# Mutational analysis of a nanobody designed against a DUF7009 family protein

The target was a DUF7009 family protein from Flavobacteriaceae, possibly a single domain of it. The site lay mainly on β-strands bearing hydrophobic, polar and charged side chains, with adjoining helix and loop residues.

Target sequence: MKVRIKGNSIRMRITKTEVSQFCKTGYIQEETQFINSTFTYALISQADALEMTATFEDNKLIIVLPLGSIEDWENSKKVGFSHSISLTDGKKLSLLVEKDFTCLEDRGEDESENYPNPKLQH

Starting nanobody (VHH) sequence: EVQLQASGGGFVQPGGSLRLSCAASGYISSLAAVGWFRQAPGKEREFVSAIMILLSDKTYYADSVKGRFTISRDNSKNTVYLQMNSLRAEDTATYYCAPLRALFRDYFDSIYDYWGQGTQVTVSS

The predicted pose of the binder on its target:
Amino acid sequence: MKVRIKGNSIRMRITKTEVSQFCKTGYIQEETQFINSTFTYALISQADALEMTATFEDNKLIIVLPLGSIEDWENSKKVGFSHSISLTDGKKLSLLVEKDFTCLEDRGEDESENYPNPKLQH
Amino acid sequence: EVQLQASGGGFVQPGGSLRLSCAASGYISSLAAVGWFRQAPGKEREFVSAIMILLSDKTYYADSVKGRFTISRDNSKNTVYLQMNSLRAEDTATYYCAPLRALFRDYFDSIYDYWGQGTQVTVSS
Repeated sequence: MKVRIKGNSIRMRITKTEVSQFCKTGYIQEETQFINSTFTYALISQADALEMTATFEDNKLIIVLPLGSIEDWENSKKVGFSHSISLTDGKKLSLLVEKDFTCLEDRGEDESENYPNPKLQH
Repeated sequence: EVQLQASGGGFVQPGGSLRLSCAASGYISSLAAVGWFRQAPGKEREFVSAIMILLSDKTYYADSVKGRFTISRDNSKNTVYLQMNSLRAEDTATYYCAPLRALFRDYFDSIYDYWGQGTQVTVSS
């Protein structure tokens, strides 16, 4: 399970096995341990949820999906789900949950986008 | 793997109260949710209550127990409680606690293959 946070944008990518577990159990979670704390990031489905939401409390980053949205997601062609939450003063929080096609990245490193061409940087 | 064990059952008169305990062999805070279930002799096991630890201890109750039962968690004692008030004869059952697999509006599944002994609650006039 991967999480990316860039400003007011949160993306979670989950593998085929994790999609299967999520659709069966209604949740998937992962932890990053620090010296004095544990950061948890999780994806949860809820029957009473009306829309995709995100919360951050008690070192837990939780994205909630409506249960009806994920029905048959494991076997569907749908890659993922997105939603924008309106915040104060016209700001937005962008949420993206999608299947992780790591086979598209298994041969390469994505540092080519994060590192300028050495010929241009001196 | 976290193992859960229910205790605190007993005999009580109608209208009485009882508090059940669900103790863990590991950290309850590492679980997504904990549920209480009950089974009377000759009946199917039924959902009683759940606490969603991942969702800031959001609680759920079966309609038959709403307003009478309260589920709670005490991290310092690594325990989930079920406070049962205004008990009725129909609450007589063996009570079990378990970690939950699924988070559906009207249905919760346990991850246990076995439920253990549970704890007997008997309400009799």

All structures and binding effects described here came from computational prediction, not from experiment. Residues were numbered sequentially along each chain, without an antibody numbering scheme.

In the starting model, binder Ala32 (CDR1) rested on target Tyr27, binder Leu54 and Leu55 (CDR2) lay against target Ile44 and its neighbours, and CDR3 met target Thr25 and Leu67. Each round mutated the baseline, the best design up to that point, and was compared with it.

1. The double mutant S30R/R101K was predicted to bind more tightly than the starting design. In CDR1, Ser30 had only grazed target Gln29, whereas Arg30 made a backbone hydrogen bond with it and lay against target Glu31, forming a salt bridge. In CDR3, Lys101 leaned on target Thr25 as the arginine had. Elsewhere, binder Leu55 and Ala102 gained packing, while hydrogen bonds to target Glu57 and Gln46 were lost. The new charge pair was a plausible source of the gain, although neither mutation was tested alone. Both entered the baseline.

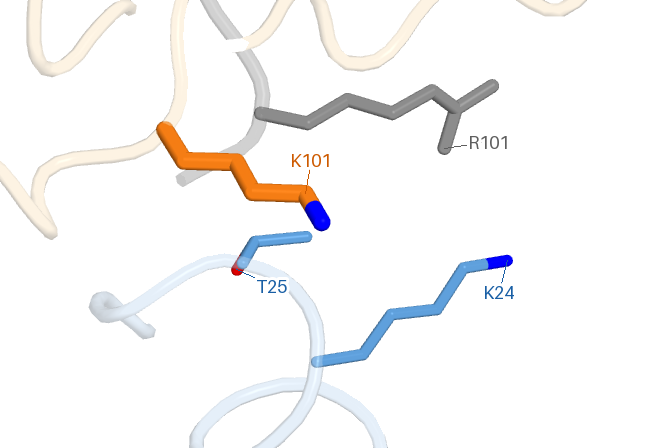
R101K beside target Lys24 and Thr25, with the old side chain in gray, the new one in orange and target residues in blue. Only one of the repeated predictions is pictured each time, with dashes for its possible hydrogen bonds; the text follows the consensus of the predictions, so the two can differ.

2. L100F, in CDR3, was expected to reduce affinity and was not kept. Leucine and phenylalanine both made only marginal contact with target Tyr27, but the binder shifted, and the main-chain hydrogen bond with target Thr25 passed from binder Ala102 to Leu103. The bulkier ring may have displaced the loop without adding useful packing of its own.

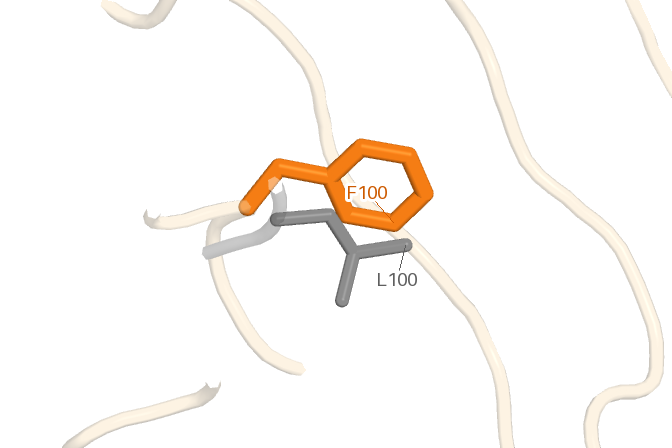
L100F, with no target residue near enough to be drawn.

3. Computed binding went down sharply with L55A/S110E, and the pair was rejected. Leu55 in CDR2 had packed against target Gln46, Ile62 and Val64, while Ser110 in CDR3 had no stable contact. The variant could not be placed reliably on the target, so the effects of the shorter side chain and the added negative charge could not be separated.

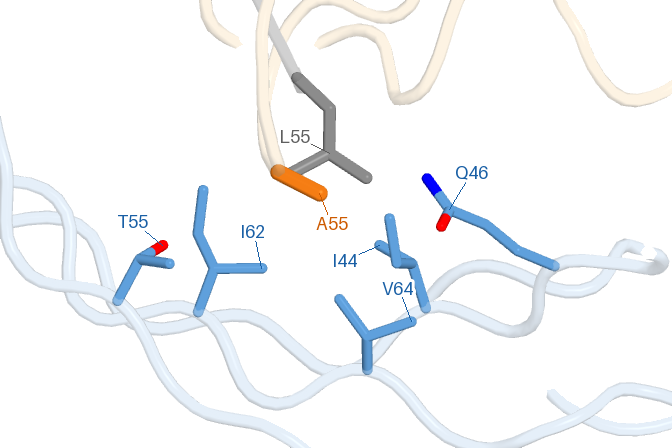
L55A with target Ile44, Gln46, Thr55, Ile62 and Val64.

4. L54S was predicted to weaken binding greatly and was discarded. The CDR2 leucine had sat against target Tyr27 and Ile62, and with serine no dependable complex emerged. A small hydroxyl-bearing side chain probably could not cover these aromatic and aliphatic surfaces.

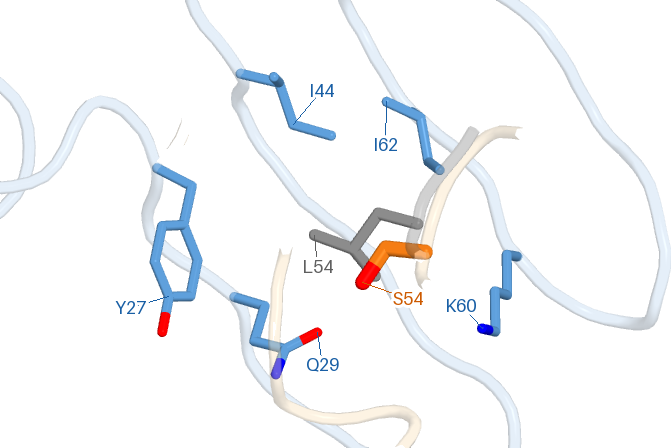
L54S among target Tyr27, Gln29, Ile44, Lys60 and Ile62.

5. The CDR3 mutation K101Y was far inferior by the score, so lysine stayed. Lys101 had rested on target Thr25, at the end of a helix, and the tyrosine variant had no well-defined binding mode. Since arginine had made the same contact, a flexible, positively charged side chain may have suited this position better than a rigid ring.

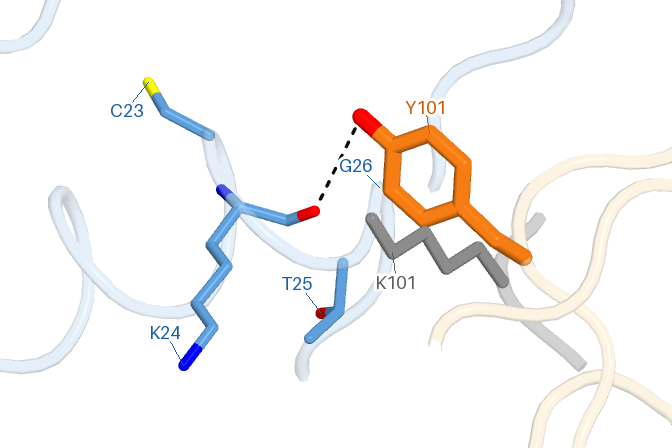
K101Y next to target Cys23, Lys24, Thr25 and Gly26.

6. With L100D, the nanobody was predicted to bind much more weakly, and the baseline was retained. The slight contact of binder Leu100 with target Tyr27 did not explain why the predicted complex became unreliable. Taken with round 2, the result suggested that leucine helped to shape CDR3 in a way that neither a carboxylate nor a larger ring reproduced.

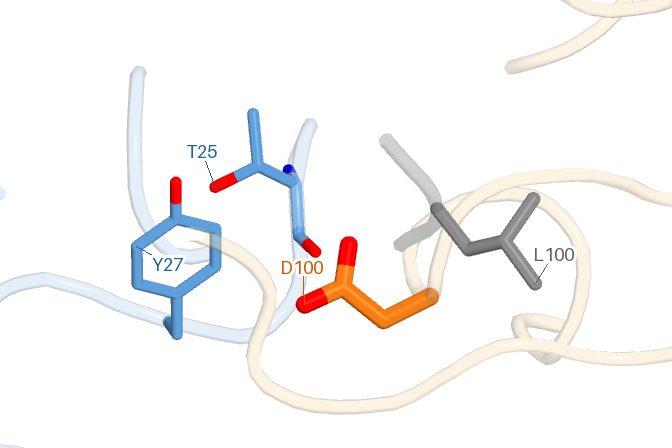
L100D with target Thr25 and Tyr27.

7. L54T was expected to reduce affinity severely and was dropped. The variant found no convincing position on the target. Threonine offered a methyl group that serine lacked, but it was presumably still too short and polar to replace leucine against target Tyr27 and Ile62.

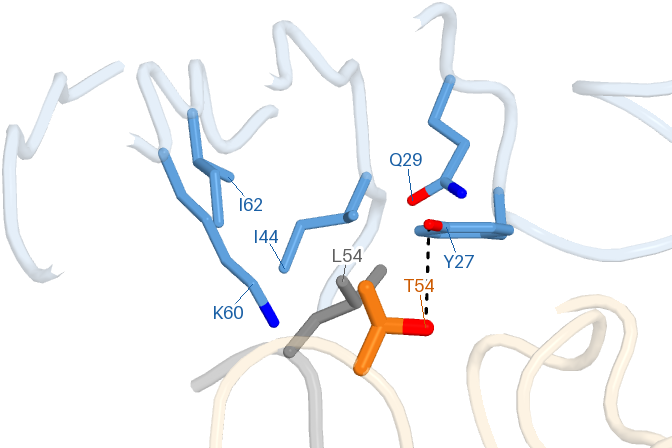
L54T among target Tyr27, Gln29, Ile44, Lys60 and Ile62.

8. For R30S/A32P/R105E, computed binding went down steeply, and none of the mutations was kept. In CDR1, Arg30 had paired with target Glu31 and Ala32 had touched target Tyr27. In CDR3, Arg105 had lain on target Leu67 and paired with target Glu71. No trustworthy arrangement was obtained for the variant. Removing both arginines from acidic partners, and making one of them acidic, was a plausible cause, but no single mutation could be blamed.

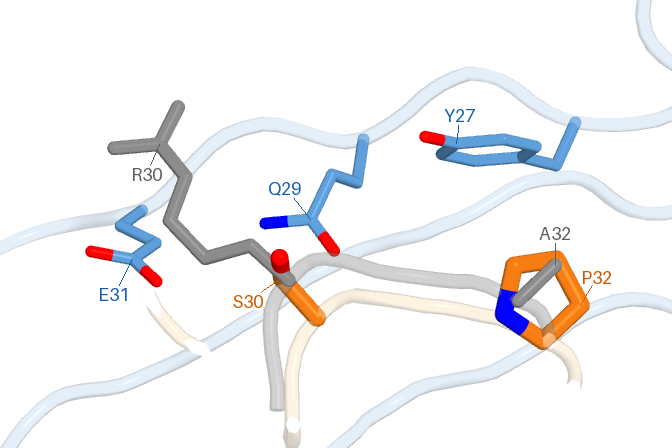
R30S and A32P with target Tyr27, Gln29 and Glu31.

9. S56R/A102S/F104L was predicted to strengthen binding and became the baseline. In CDR2, Ser56 had lacked a steady partner, whereas Arg56 formed a salt bridge with target Glu57. In CDR3, Ser102 gave up the alanine's contacts with target Gly26, Tyr27, Ile44 and Gln46, instead packing on target Thr25 and hydrogen bonding to its backbone. Binder Leu103 took over the main-chain pairing with Thr25. Where Phe104 had skimmed target Gln46 and Ala47, Leu104 settled on target Thr25, Gly26 and Leu67. The binder shifted, gaining hydrogen bonds to target Lys60 and Gln46 and losing some packing, including that of its Leu55 on target Ile62. Charge pairing and a reseated CDR3 may both have contributed.

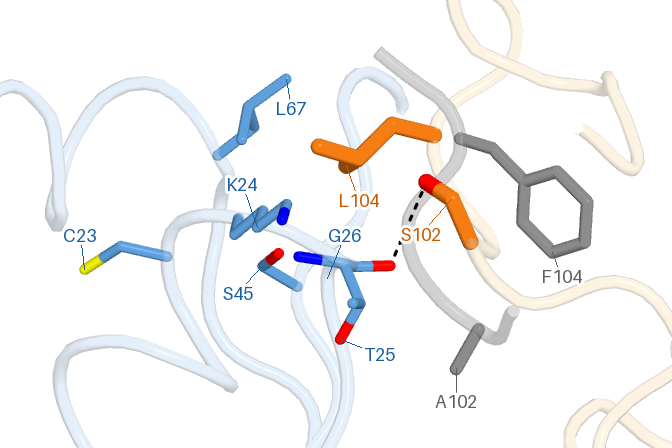
A102S and F104L with target Cys23 to Gly26, Ser45 and Leu67.

10. The A32Y variant was predicted to bind far more weakly and was set aside. The methyl group of Ala32 in CDR1 had fitted against target Tyr27, and with tyrosine the binder's placement became uncertain. There was probably too little room for a second aromatic ring.

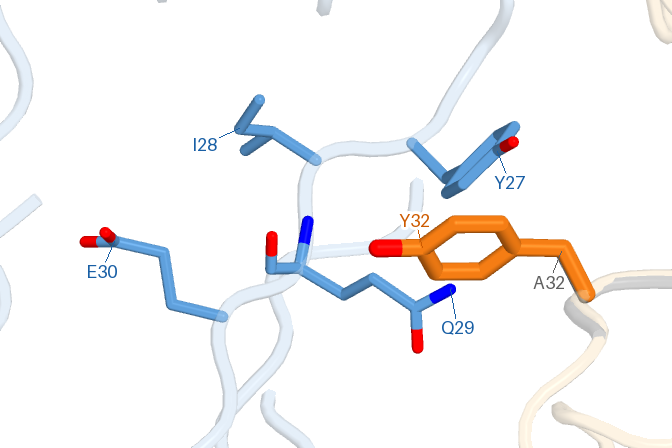
A32Y beside target Tyr27, Ile28, Gln29 and Glu30.

11. L54N proved much inferior by the score and was not adopted. In this baseline, binder Leu54 lay on target Tyr27 and Ile44, and the asparagine variant gave no credible complex. Because asparagine approached leucine in size and shape, the result pointed to a need for hydrophobic character as well as bulk.

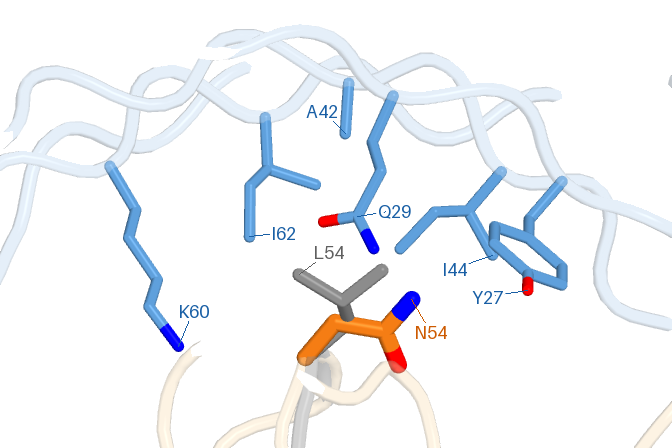
L54N among target Tyr27, Gln29, Ala42, Ile44, Lys60 and Ile62.

12. L55A alone was expected to enhance affinity and was carried forward. Leu55 had packed against target Ile44 and Gln46, which alanine only brushed. Binder Arg30 gained packing on target Thr38, while framework Tyr60 lost its hydrogen bond to target Gln46. These contacts did not clearly explain the gain, although a smaller residue may have let neighbouring loops settle. The contrast with round 3 could have reflected either S110E or the different pose of that earlier baseline.

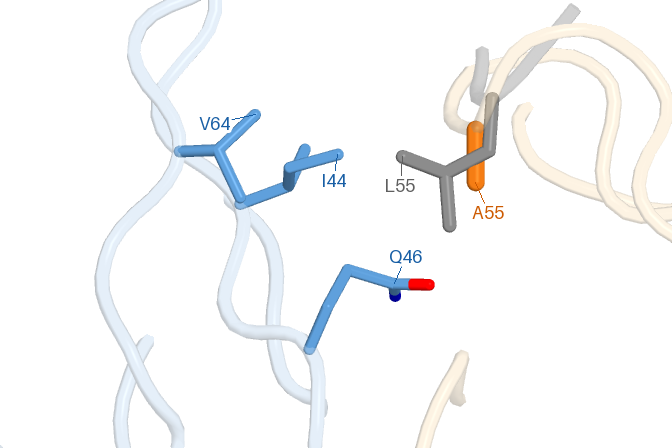
L55A with target Ile44, Gln46 and Val64.

13. A32P left computed binding about the same, and alanine was retained. Proline rested on target Tyr27 as alanine had, suggesting that its compact ring fitted the available space. This made proline a less likely cause of the loss in round 8, though the baseline had since changed.

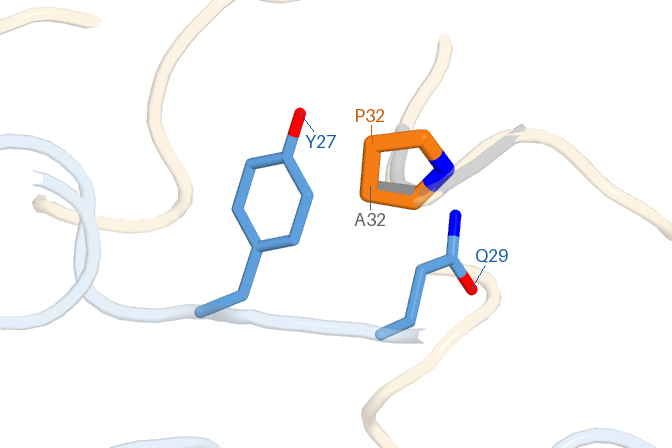
A32P beside target Tyr27 and Gln29.

14. I111V made no appreciable difference to predicted affinity and was not taken up. Neither residue at this CDR3 position held a lasting contact with the target, consistent with a conservative change away from the interface.

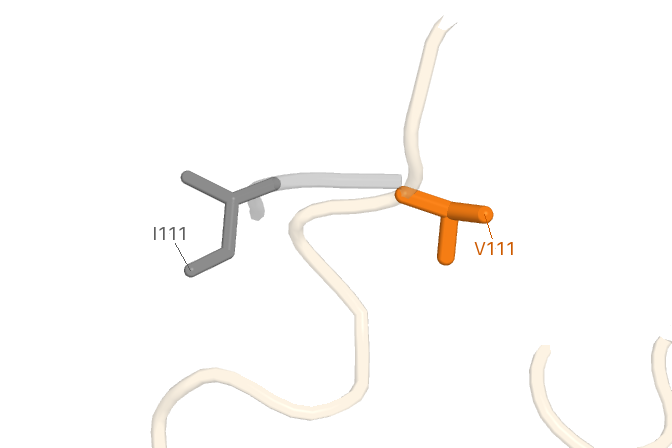
I111V, with no target residue close enough to be shown.

15. L54Q/K101A/L104I was predicted to weaken binding drastically, leaving the baseline in place. Leu54 had covered target Tyr27 and Ile44, Lys101 had lightly touched target Thr25 and Tyr27, and Leu104 had packed against target Thr25 and Gly26. The variant could not be positioned with confidence. The loss matched the other polar replacements of binder Leu54, but either CDR3 mutation could also have contributed.

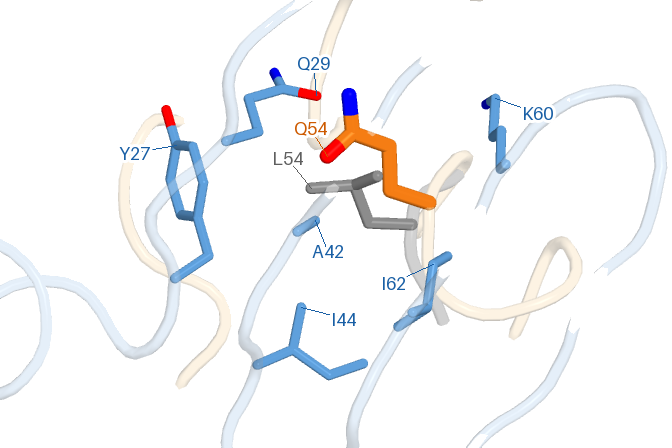
L54Q among target Tyr27, Gln29, Ala42, Ile44, Lys60 and Ile62.

16. With M52L/Y107K, computed binding went up, and both mutations joined the baseline. In CDR2, Leu52 only grazed target Gln46, as methionine had, although binder Ala55 now packed against that glutamine. In CDR3, Tyr107 had no stable contact, and Lys107 just reached target Lys24. Such slight contacts, one of them between like charges, did not account for the improvement.

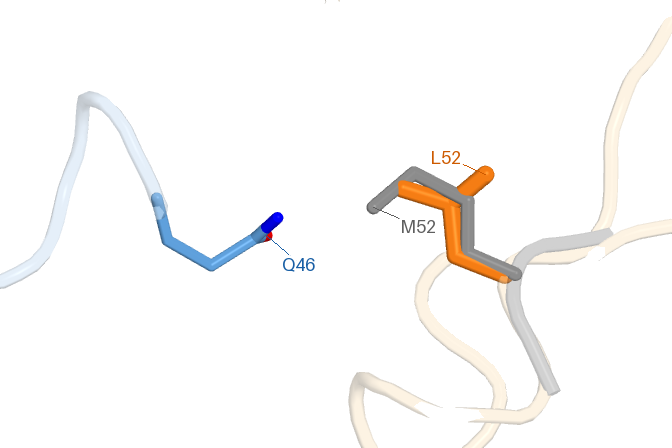
M52L near target Gln46.

17. A32I/L52A was far inferior by the score and was rejected. Ile32 still lay against target Tyr27, but Ala52 lost touch with the target. Binder Ala55 no longer packed on target Gln46, while binder Leu54 gained contact with target Ala42. Crowding by the branched isoleucine, loss of support within CDR2, or both may have been responsible.

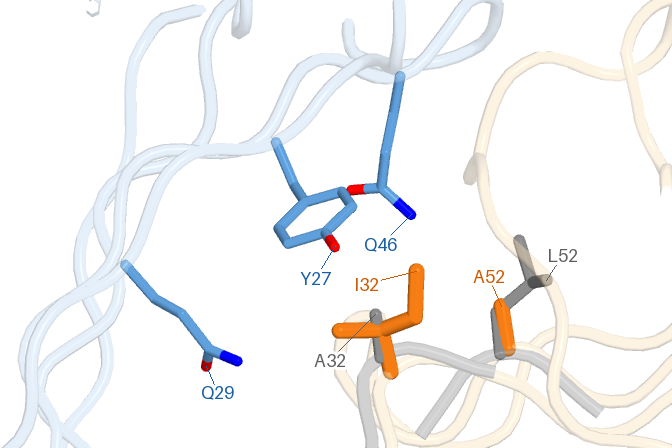
A32I and L52A with target Tyr27, Gln29 and Gln46.

18. A32Q was expected to reduce affinity greatly and was not kept. Alanine had sat directly on target Tyr27, and the glutamine variant yielded no reliable binding geometry. As only alanine and proline had been tolerated here, limited space was the simplest interpretation.

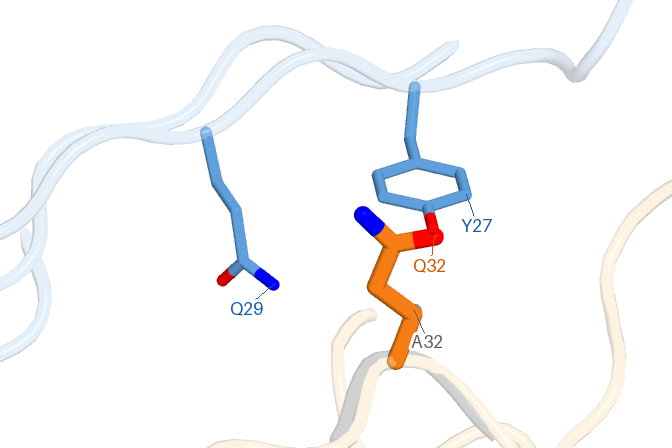
A32Q beside target Tyr27 and Gln29.

The best design was the baseline established in round 16, carrying S30R/M52L/L55A/S56R/R101K/A102S/F104L/Y107K. It was predicted to bind far more tightly than the starting nanobody, and its interface was modelled with confidence.

Final sequence: EVQLQASGGGFVQPGGSLRLSCAASGYISRLAAVGWFRQAPGKEREFVSAILILARDKTYYADSVKGRFTISRDNSKNTVYLQMNSLRAEDTATYYCAPLKSLLRDKFDSIYDYWGQGTQVTVSS

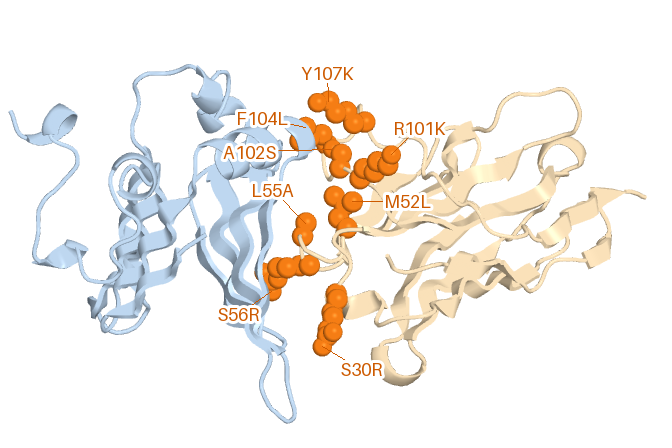
The whole final complex, with the target in pale blue, the binder in pale orange and side chains that differ from the start as orange spheres.

Overall, the predictions favored a hydrophobic centre on target Tyr27 and Ile44, covered by binder Leu54 and Leu103, with a compact alanine or proline at binder position 32 against the tyrosine. Around it, they favored basic side chains facing the target's acids: binder Arg30, Arg56 and Lys58 paired with target Glu31, Glu57 and Asp48, respectively. CDR3 held the backbone of target Thr25 through Ser102 and the main chain of Leu103, while binder Leu104 packed on target Thr25 and Gly26. Arg30, Arg56, Ser102 and Leu104 all arrived in combined mutations, so their individual value remained an inference. In the final binding mode, alanine was preferred to leucine at binder position 55, facing target Gln46. The predictions disfavored polar residues at binder position 54, long or bulky ones at 32, phenylalanine or aspartate at 100 and tyrosine at 101, as well as a combination that stripped arginines from their acidic partners.